A protein surface that mixes charged and oily groups poses a chemical problem: a binder must cover the nonpolar patches without stripping water from charges that it cannot pair. The largely helical site considered here, on coenzyme PQQ synthesis protein D (PqqD) from Sanguibacter keddieii, set arginines and carboxylates among valines, leucines and isoleucines.

Target sequence: MKYILSDSVAMTRTDYGYVILDTRKSKYFQVNAVAGEMLKLLASGRCVSDVAQSVADTYDIPGTRVLRDLEALISEALGACIIEQVSE

The starting binder was an antibody Fv: VH: EVKLVESGGGLVKPGGSLKLSCAASGFTLSSYAMSWVRQTPEKRLEWVVSIGLEGWTLYLDSVKGRFTVSRDNARNILYLQMTSLRSEDTAMYFCAREGFDFSTLTYHLDVWGAGTSVTVSS VL: DVLMTQTPLSLPVSLGDQASISCRSSQTLQDSNGDSYLDWFLQKPGQSPKLLIYKVSNRFSGVPDRFSGSGSGTDFTLKISRVEAEDLGVYYCFQDYTVPLTFGGGTKLEIK

Predicted starting complex, target first:
């Protein structure tokens, strides 16, 4: 499974996480640092398992918790058109 | 209205089997992780199993190999197949949806059914 | 497994009192970002549990602001500033940090 950021979306780091601007919909989203990192790693072309491992190691979060969160984040980000699935 | 309705509970002898159903309405079951949680006669709550969107499952060790969670996305129903039942499996069984707030990366059991009762007794 | 210990087991109150419920975990529930994975549920008589607080201090939708949560790591508290009749029931803490996911033993909030 591979994902990319939608071409209308830009991410900017803030003191407490990230701001995601969708220029097509004229909307923005605030996400915490962990969620923003997950999105960036997904958009860099890494597979879901590698993203999960990287986040678990960086933030000292149990791998099962990270996998659950990452799965939910992908589903929501697809629904909000922040990311798009590409051919594998 | 988001709603979960469990069924399929009953009285069964040790070593027996039951299949519990959890019918979901008001949301698409395949879009959420789901859990089964049980409550013993002593009112202790015990997580039993979770199932994710992409098919991962996590089981309580004492039910591993005896219980199987599954779902029928076309019918919007979650199942719990229980086999080799023991007296300690006697409980009210709830299904619960794992809600997610994307902005805060928060994951929590936000919707519960009313439960279905399972009694394992000789 | 993470053992979740609640105190007191029973908390008799008069309506309008402040109530405080403690939950302690046998190991840390905190990640290196400072988040702790501790939720609170209320089960009213004859009902299923209902989510009150998630991630220590975040009130779930529709939960009155008289409920507040605090703590970090292994020591957590739920407070009710002015108890109302609809608040009576059993309160459970729950850790969603590591498998197996575990609940506290419950605290019954009841009328004196």
């Amino acid at each position: 499974m591979k994902y990319i950021l939608s071409d209308s979306v830009a991410m900017t780091r803030t003191d407490y996480g990230y701001v995601i601007l969708d220029t097509r919909k004229s909307k923005y989203f605030q996400v915490n640092a962990v969620a923003g990192e997950m999105l960036k790693l997904l958009a860099s072309g890494r597979c879901v398992s590698d993203v999960a491992q990287s986040v678990a190691d960086t933030y000292d979060i149990p791998g099962t918790r990270v996998l659950r969160d990452l799965e939910a984040l992908i589903s929501e980000a697809l629904g909000a058109c922040i990311i798009e699935q590409v051919s594998e | 209205e988001v709603k979960l309705v469990e069924s399929g509970g009953g009285l069964v002898k040790p070593g027996g089997s039951l299949k519990l159903s959890c019918a979901a309405s008001g949301f698409t079951l395949s879009s959420y992780a789901m859990s089964w949680v049980r409550q013993t006669p002593e009112k202790r709550l015990e997580w039993v199993v979770s199932i994710g969107l992409e098919g991962w499952t996590l089981y309580l060790d004492s039910v591993k190999g005896r219980f199987t969670v599954s779902r029928d996305n076309a019918r919007n129903i979650l199942y719990l197949q229980m086999t080799s039942l023991r007296s300690e499996d006697t409980a009210m069984y709830f299904c619960a949806r794992e809600g997610f707030d994307f902005s805060t990366l928060t994951y929590h059991l936000d919707v519960w059914g009313a439960g279905t009762s399972v009694t394992v007794s000789s | 497994d993470v053992l979740m210990t609640q105190t007191p087991l029973s908390l008799p109150v008069s309506l309008g009192d402040q109530a405080s419920i403690s939950c302690r975990s046998s190991q840390t529930l905190q990640d290196s970002n400072g988040d702790s994975y501790l939720d609170w549920f209320l089960q009213k008589p004859g009902q299923s549990p209902k989510l009150l607080i998630y991630k220590v201090s975040n009130r779930f939708s529709g939960v009155p602001d008289r409920f507040s949560g605090s703590g970090s790591g292994t020591d957590f508290t739920l407070k009710i500033s002015r108890v109302e009749a609809e608040d009576l029931g059993v309160y459970y803490c729950f850790q969603d940090y590591t498998v197996p996911l575990t609940f506290g033993g419950g605290t019954k909030l009841e009328i004196k």

Residues were numbered sequentially along each chain, not by an antibody convention. Each variant was compared with the parent sequence, meaning the best design up to that point. All structures and binding effects were computed, and none was measured in a laboratory.

Light-chain p.Asp96Ala: a worse binder, as predicted. In the parent, this CDR-L3 aspartate formed salt bridges with target Arg65 and Arg68, plus a backbone hydrogen bond to Arg65. The variant could not be placed reliably on the target, plausibly because alanine offered the arginines no countercharge. Aspartate stayed.

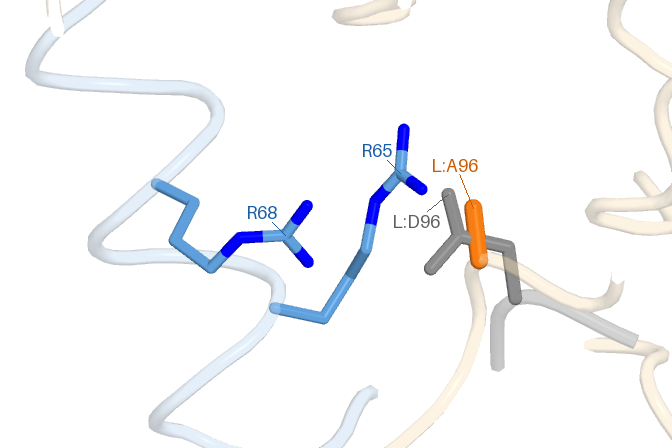
Light-chain p.Asp96Ala, with the old side chain gray, the new one orange, and target Arg65 and Arg68 blue. Throughout, dashed lines are the polar contacts of just the one model drawn; the text follows the consensus of the predictions, so the two can differ.

As for heavy-chain p.Trp56Leu, the modelled binder ended up binding better. The CDR-H2 tryptophan had rested against target Arg68 and Glu71, hydrogen-bonding to the latter. Leucine lay against target Leu67 and Arg68, while heavy-chain Tyr107 gained contact with target Arg65. A compact aliphatic fit apparently outweighed the lost bond, and the change was carried forward.

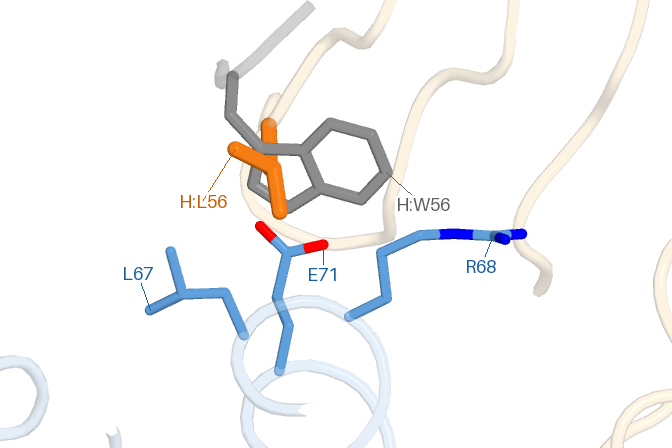
Heavy-chain p.Trp56Leu beside target Leu67, Arg68 and Glu71.

For heavy-chain p.Leu105Tyr + light-chain p.Tyr97Phe, predicted affinity fell relative to the parent sequence. Leucine had nestled among target Val34, Ala35, Met38 and Leu73, whereas tyrosine only grazed Asn32, and heavy-chain Ser103 lost its backbone bond to that asparagine. The light-chain phenylalanine gave up a hydrogen bond to the target Asp60 backbone, kept Pro62 and added Ile61. The nonpolar patch probably could not accommodate the larger tyrosine, although that change was not tested alone. The pair was dropped.

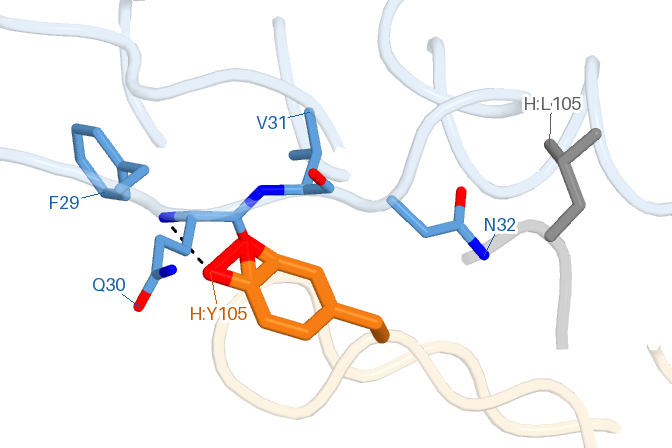
Heavy-chain p.Leu105Tyr, with the old binder laid onto the new pose, near target Phe29, Gln30, Val31 and Asn32.

With light-chain p.Ser32Val + p.Tyr37Ile, binding was expected to decrease sharply. Serine had hydrogen-bonded to the backbone of target Tyr59, and the binder's tyrosine had leaned on target Arg65. No dependable arrangement emerged for the variant. Losing either the serine hydroxyl or the ring beside the arginine could have been responsible, and both original residues remained.

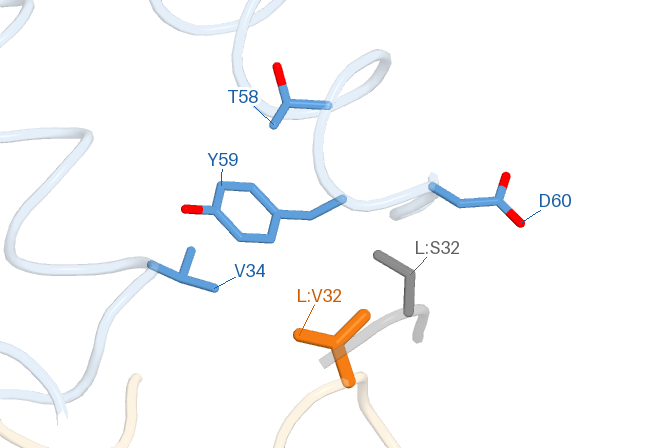
Light-chain p.Ser32Val with target Val34, Thr58, Tyr59 and Asp60.

By the model's reckoning, heavy-chain p.Ser50Gly was a weaker binder than the parent. Serine only brushed target Arg68, and glycine made no lasting contact, so the contacts explained little. Glycine may have loosened CDR-H2. Serine was retained.

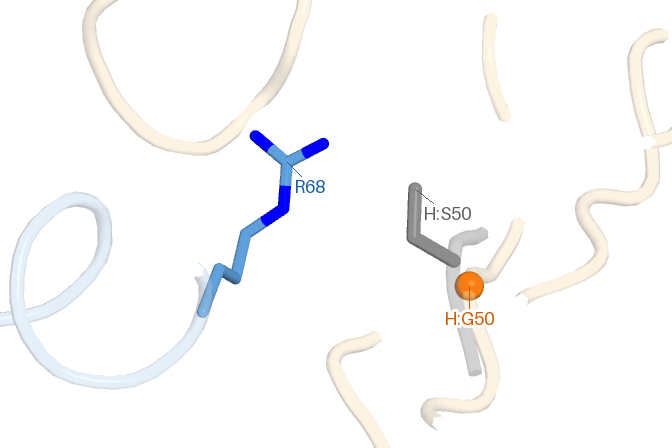
Heavy-chain p.Ser50Gly near target Arg68.

Heavy-chain p.Gly52Asp: a far worse binder in the prediction. Glycine had sat just within reach of target Glu71, and with aspartate the binding geometry became uncertain. Crowding and repulsion between carboxylates were both reasonable explanations. The change was discarded.

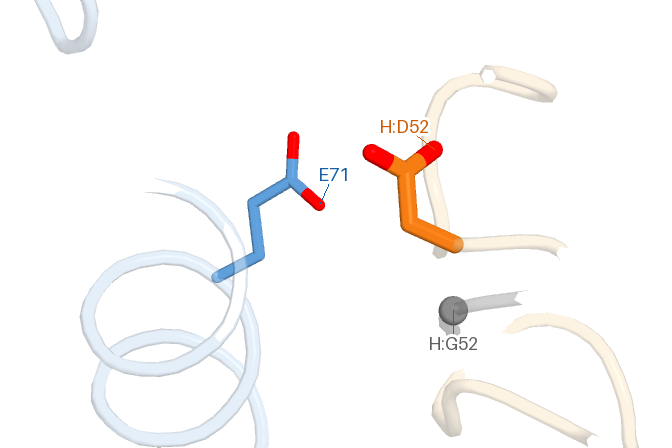
Heavy-chain p.Gly52Asp near target Glu71.

As for heavy-chain p.Glu54Leu + light-chain p.Asp31Asn, the design was computed to bind better. Leucine preserved the contact and backbone hydrogen bond with target Glu71, asparagine stayed against target Ile61, and heavy-chain Tyr107 gained target Ala72. Each change removed a negative charge near an acidic part of the target, which may have eased repulsion, but neither could be credited separately. Both entered the parent sequence.

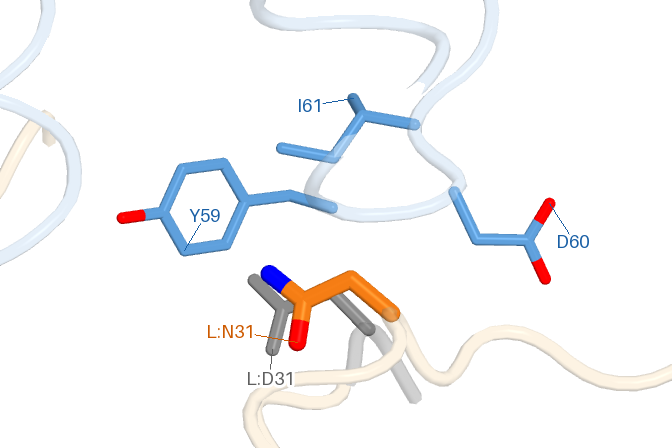
Light-chain p.Asp31Asn with target Tyr59, Asp60 and Ile61.

For heavy-chain p.Phe100Leu, predicted affinity fell steeply. This CDR-H3 ring had covered target Ala72, Leu73 and Glu76, and the leucine variant found no well-defined placement. Hydrophobicity alone seemed insufficient where a broad, flat side chain had spanned the helix. Phenylalanine stayed.

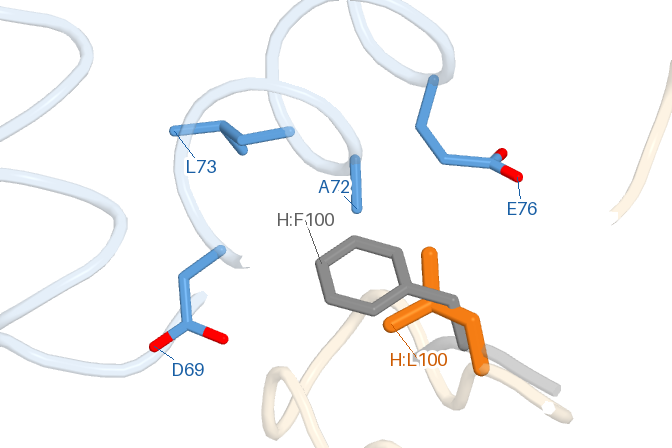
Heavy-chain p.Phe100Leu with target Asp69, Ala72, Leu73 and Glu76.

Once light-chain p.Asn33Arg + p.Tyr37Gln was introduced, binding was expected to decrease greatly. The original residues had touched target Tyr59 and Arg65, respectively, and the variant gave no trustworthy complex. A large loss had again accompanied removal of light-chain Tyr37, suggesting that its ring mattered, though the bulky new cation could also have been responsible. Neither change was kept.

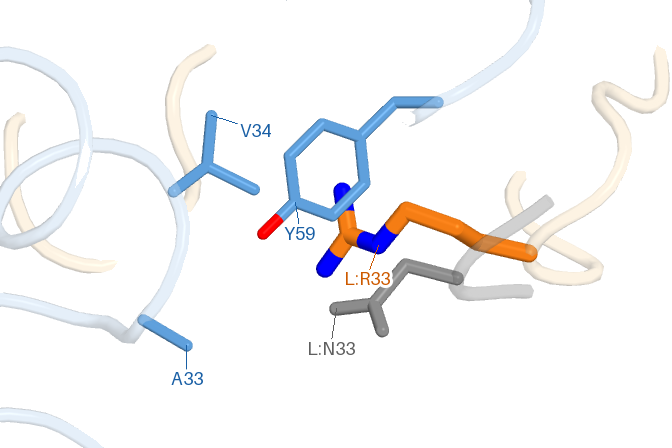
Light-chain p.Asn33Arg with target Ala33, Val34 and Tyr59.

By the model's reckoning, heavy-chain p.Tyr107Phe was a stronger binder than the parent. Tyrosine had contacted target Arg68, Asp69 and Ala72, hydrogen-bonding to Asp69. Phenylalanine lost that bond but kept those neighbors and added Arg65. Perhaps the bond had not repaid the cost of taking the hydroxyl out of water. The change was adopted.

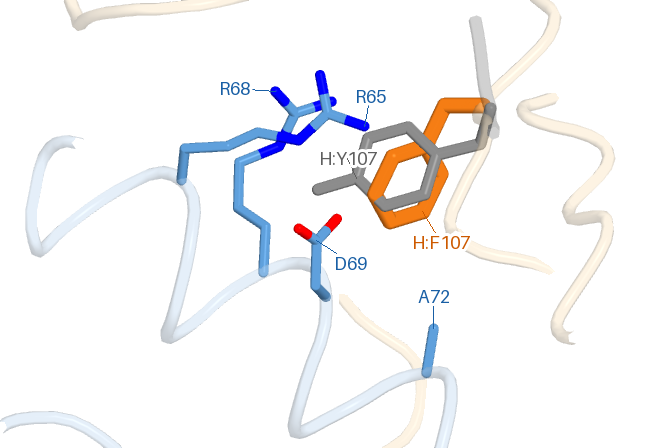
Heavy-chain p.Tyr107Phe among target Arg65, Arg68, Asp69 and Ala72.

Light-chain p.Asn33Leu + p.Tyr97Phe: a better predicted binder. Leucine held on to target Tyr59 but not Val34. Phenylalanine traded the hydrogen bond to the target Asp60 backbone for contact with Ile61 and remained on Pro62, from which light-chain Thr98 drew back. Nonpolar side chains apparently suited this stretch, and both were carried forward with their separate shares unknown. The result also pointed to heavy-chain p.Leu105Tyr as the likelier liability in the earlier pairing.

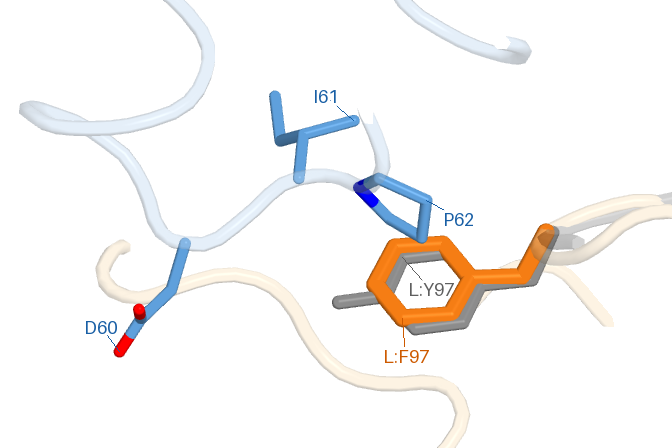
Light-chain p.Tyr97Phe beside target Asp60, Ile61 and Pro62.

As for heavy-chain p.Leu58Phe, the modelled design bound about as well as before. The ring kept target Arg68 and reached Thr64. Heavy-chain Leu56 gained target Glu71 and light-chain Thr98 regained target Pro62, but heavy-chain Leu54 lost target Ile74. These shifts may have cancelled out, and leucine remained.

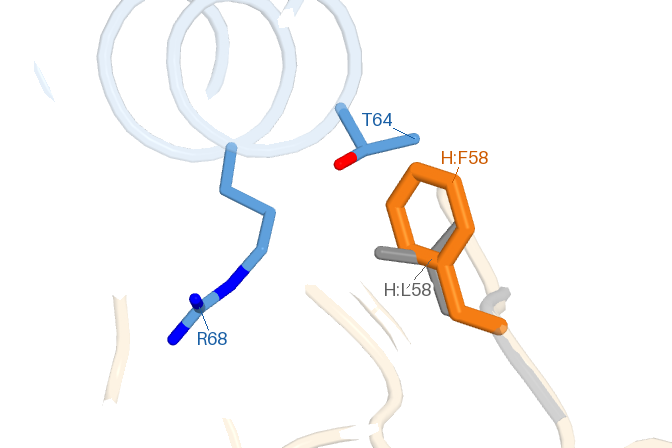
Heavy-chain p.Leu58Phe with target Thr64 and Arg68.

For light-chain p.Thr98Asp, computed affinity stayed level. Aspartate met target Pro62 more fully than threonine had, but proline offered its charge no partner, which may explain the lack of benefit. The parent sequence stood.

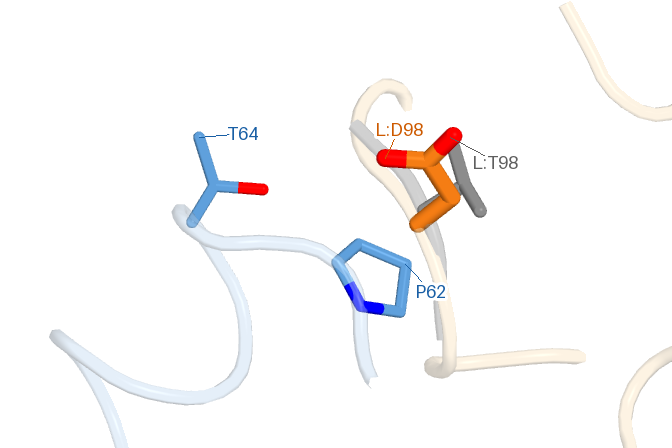
Light-chain p.Thr98Asp near target Pro62 and Thr64.

With heavy-chain p.Thr104Ser + light-chain p.Thr98Asp, binding was expected to match that of the parent. Serine preserved the backbone hydrogen bond to target Asn32, which presumably had no need of threonine's methyl group. Aspartate again met target Pro62, while heavy-chain Leu53 lost target Ala72. The pair was not adopted.

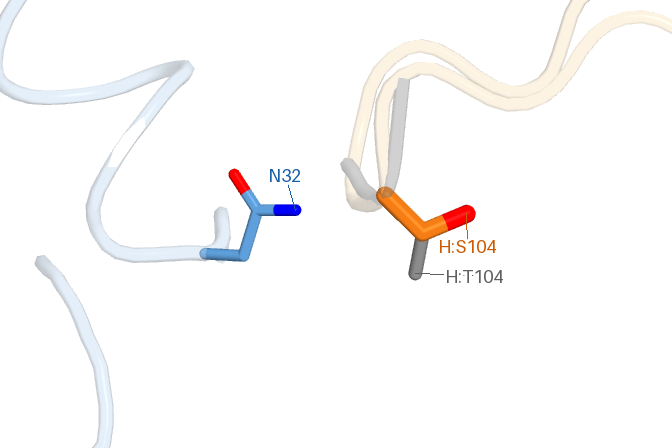
Heavy-chain p.Thr104Ser beside target Asn32.

By the model's reckoning, heavy-chain p.Gly52Glu was a weaker binder than the parent. Where glycine had merely skimmed target Glu71, glutamate formed a salt bridge with target Arg68, but heavy-chain Leu56 lost its contact with that arginine. Together with the aspartate result, this suggested little tolerance for bulk or negative charge here, even with an ion pair available. Glycine stayed.

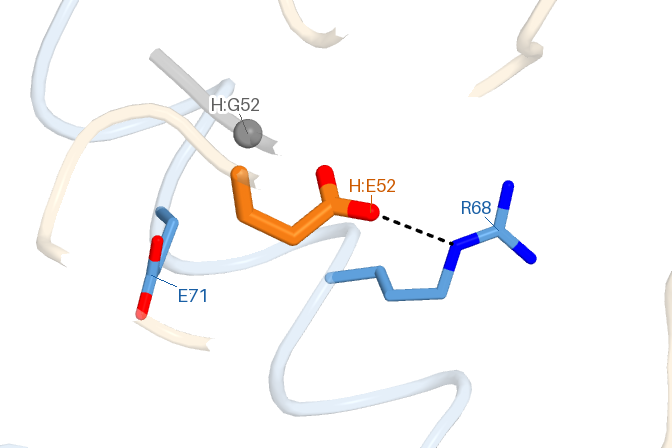
Heavy-chain p.Gly52Glu with target Arg68 and Glu71.

Heavy-chain p.Phe102Val + light-chain p.Asn31Trp: a worse binder by computation. Valine retained target Leu73 and Glu76 but no longer reached Val31 or Ile82. Tryptophan added target Val34 and Tyr59 to the existing Ile61 contact. Elsewhere, light-chain Thr98 gained target Pro62 and heavy-chain Leu53 lost target Ala72. An underfilled hydrophobic patch was a plausible cause, though the changes were not separated. Neither was kept.

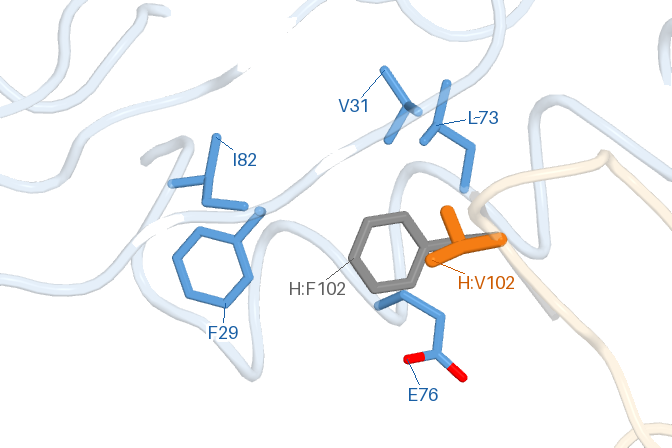
Heavy-chain p.Phe102Val with target Phe29, Val31, Leu73, Glu76 and Ile82.

The best design overall combined heavy-chain p.Glu54Leu + p.Trp56Leu + p.Tyr107Phe with light-chain p.Asp31Asn + p.Asn33Leu + p.Tyr97Phe. It was predicted to bind far better than the starting Fv, and its interface was modelled with confidence.

Final sequence: VH: EVKLVESGGGLVKPGGSLKLSCAASGFTLSSYAMSWVRQTPEKRLEWVVSIGLLGLTLYLDSVKGRFTVSRDNARNILYLQMTSLRSEDTAMYFCAREGFDFSTLTFHLDVWGAGTSVTVSS VL: DVLMTQTPLSLPVSLGDQASISCRSSQTLQNSLGDSYLDWFLQKPGQSPKLLIYKVSNRFSGVPDRFSGSGSGTDFTLKISRVEAEDLGVYYCFQDFTVPLTFGGGTKLEIK

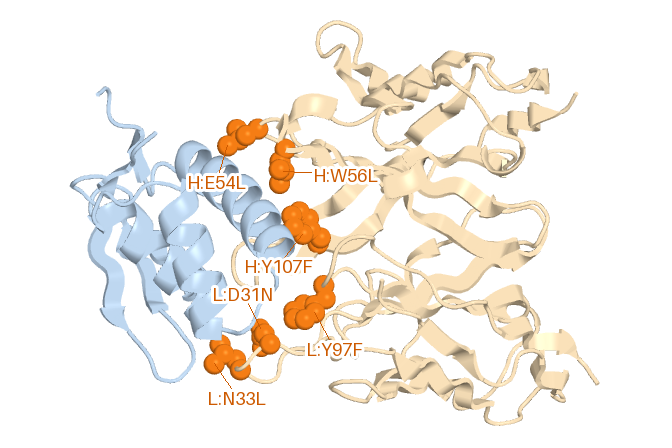
The whole final complex, with the target pale blue, the binder pale orange, and side chains that differ from the start as orange spheres.

Taken together, the predictions favored a hydrophobic heavy-chain CDR-H3: rings at 100 and 102 along the target helix bearing Leu73 and Glu76, leucine at 105 against target Val34 and Met38, and phenylalanine at 107 beside the arginines. Target Arg65 and Arg68 kept acidic partners in light-chain Asp96 and heavy-chain Glu98, although only the former was tested. Backbone hydrogen bonds tied heavy-chain 53 to 56 to target Glu71, heavy-chain 103 and 104 to target Asn32, and light-chain Ser32 to target Tyr59.

Around this core, the predictions preferred leucine at heavy-chain 56 and, on the evidence of paired changes, leucine at heavy-chain 54 along with light-chain Asn31, Leu33 and Phe97. Heavy-chain 58 and 104 and light-chain 98 tolerated the alternatives tried. The predictions disfavored acids at heavy-chain 52, glycine at heavy-chain 50, loss of the light-chain Asp96 carboxylate, and variants that shrank the CDR-H3 phenylalanines, enlarged heavy-chain Leu105 or replaced light-chain Tyr37.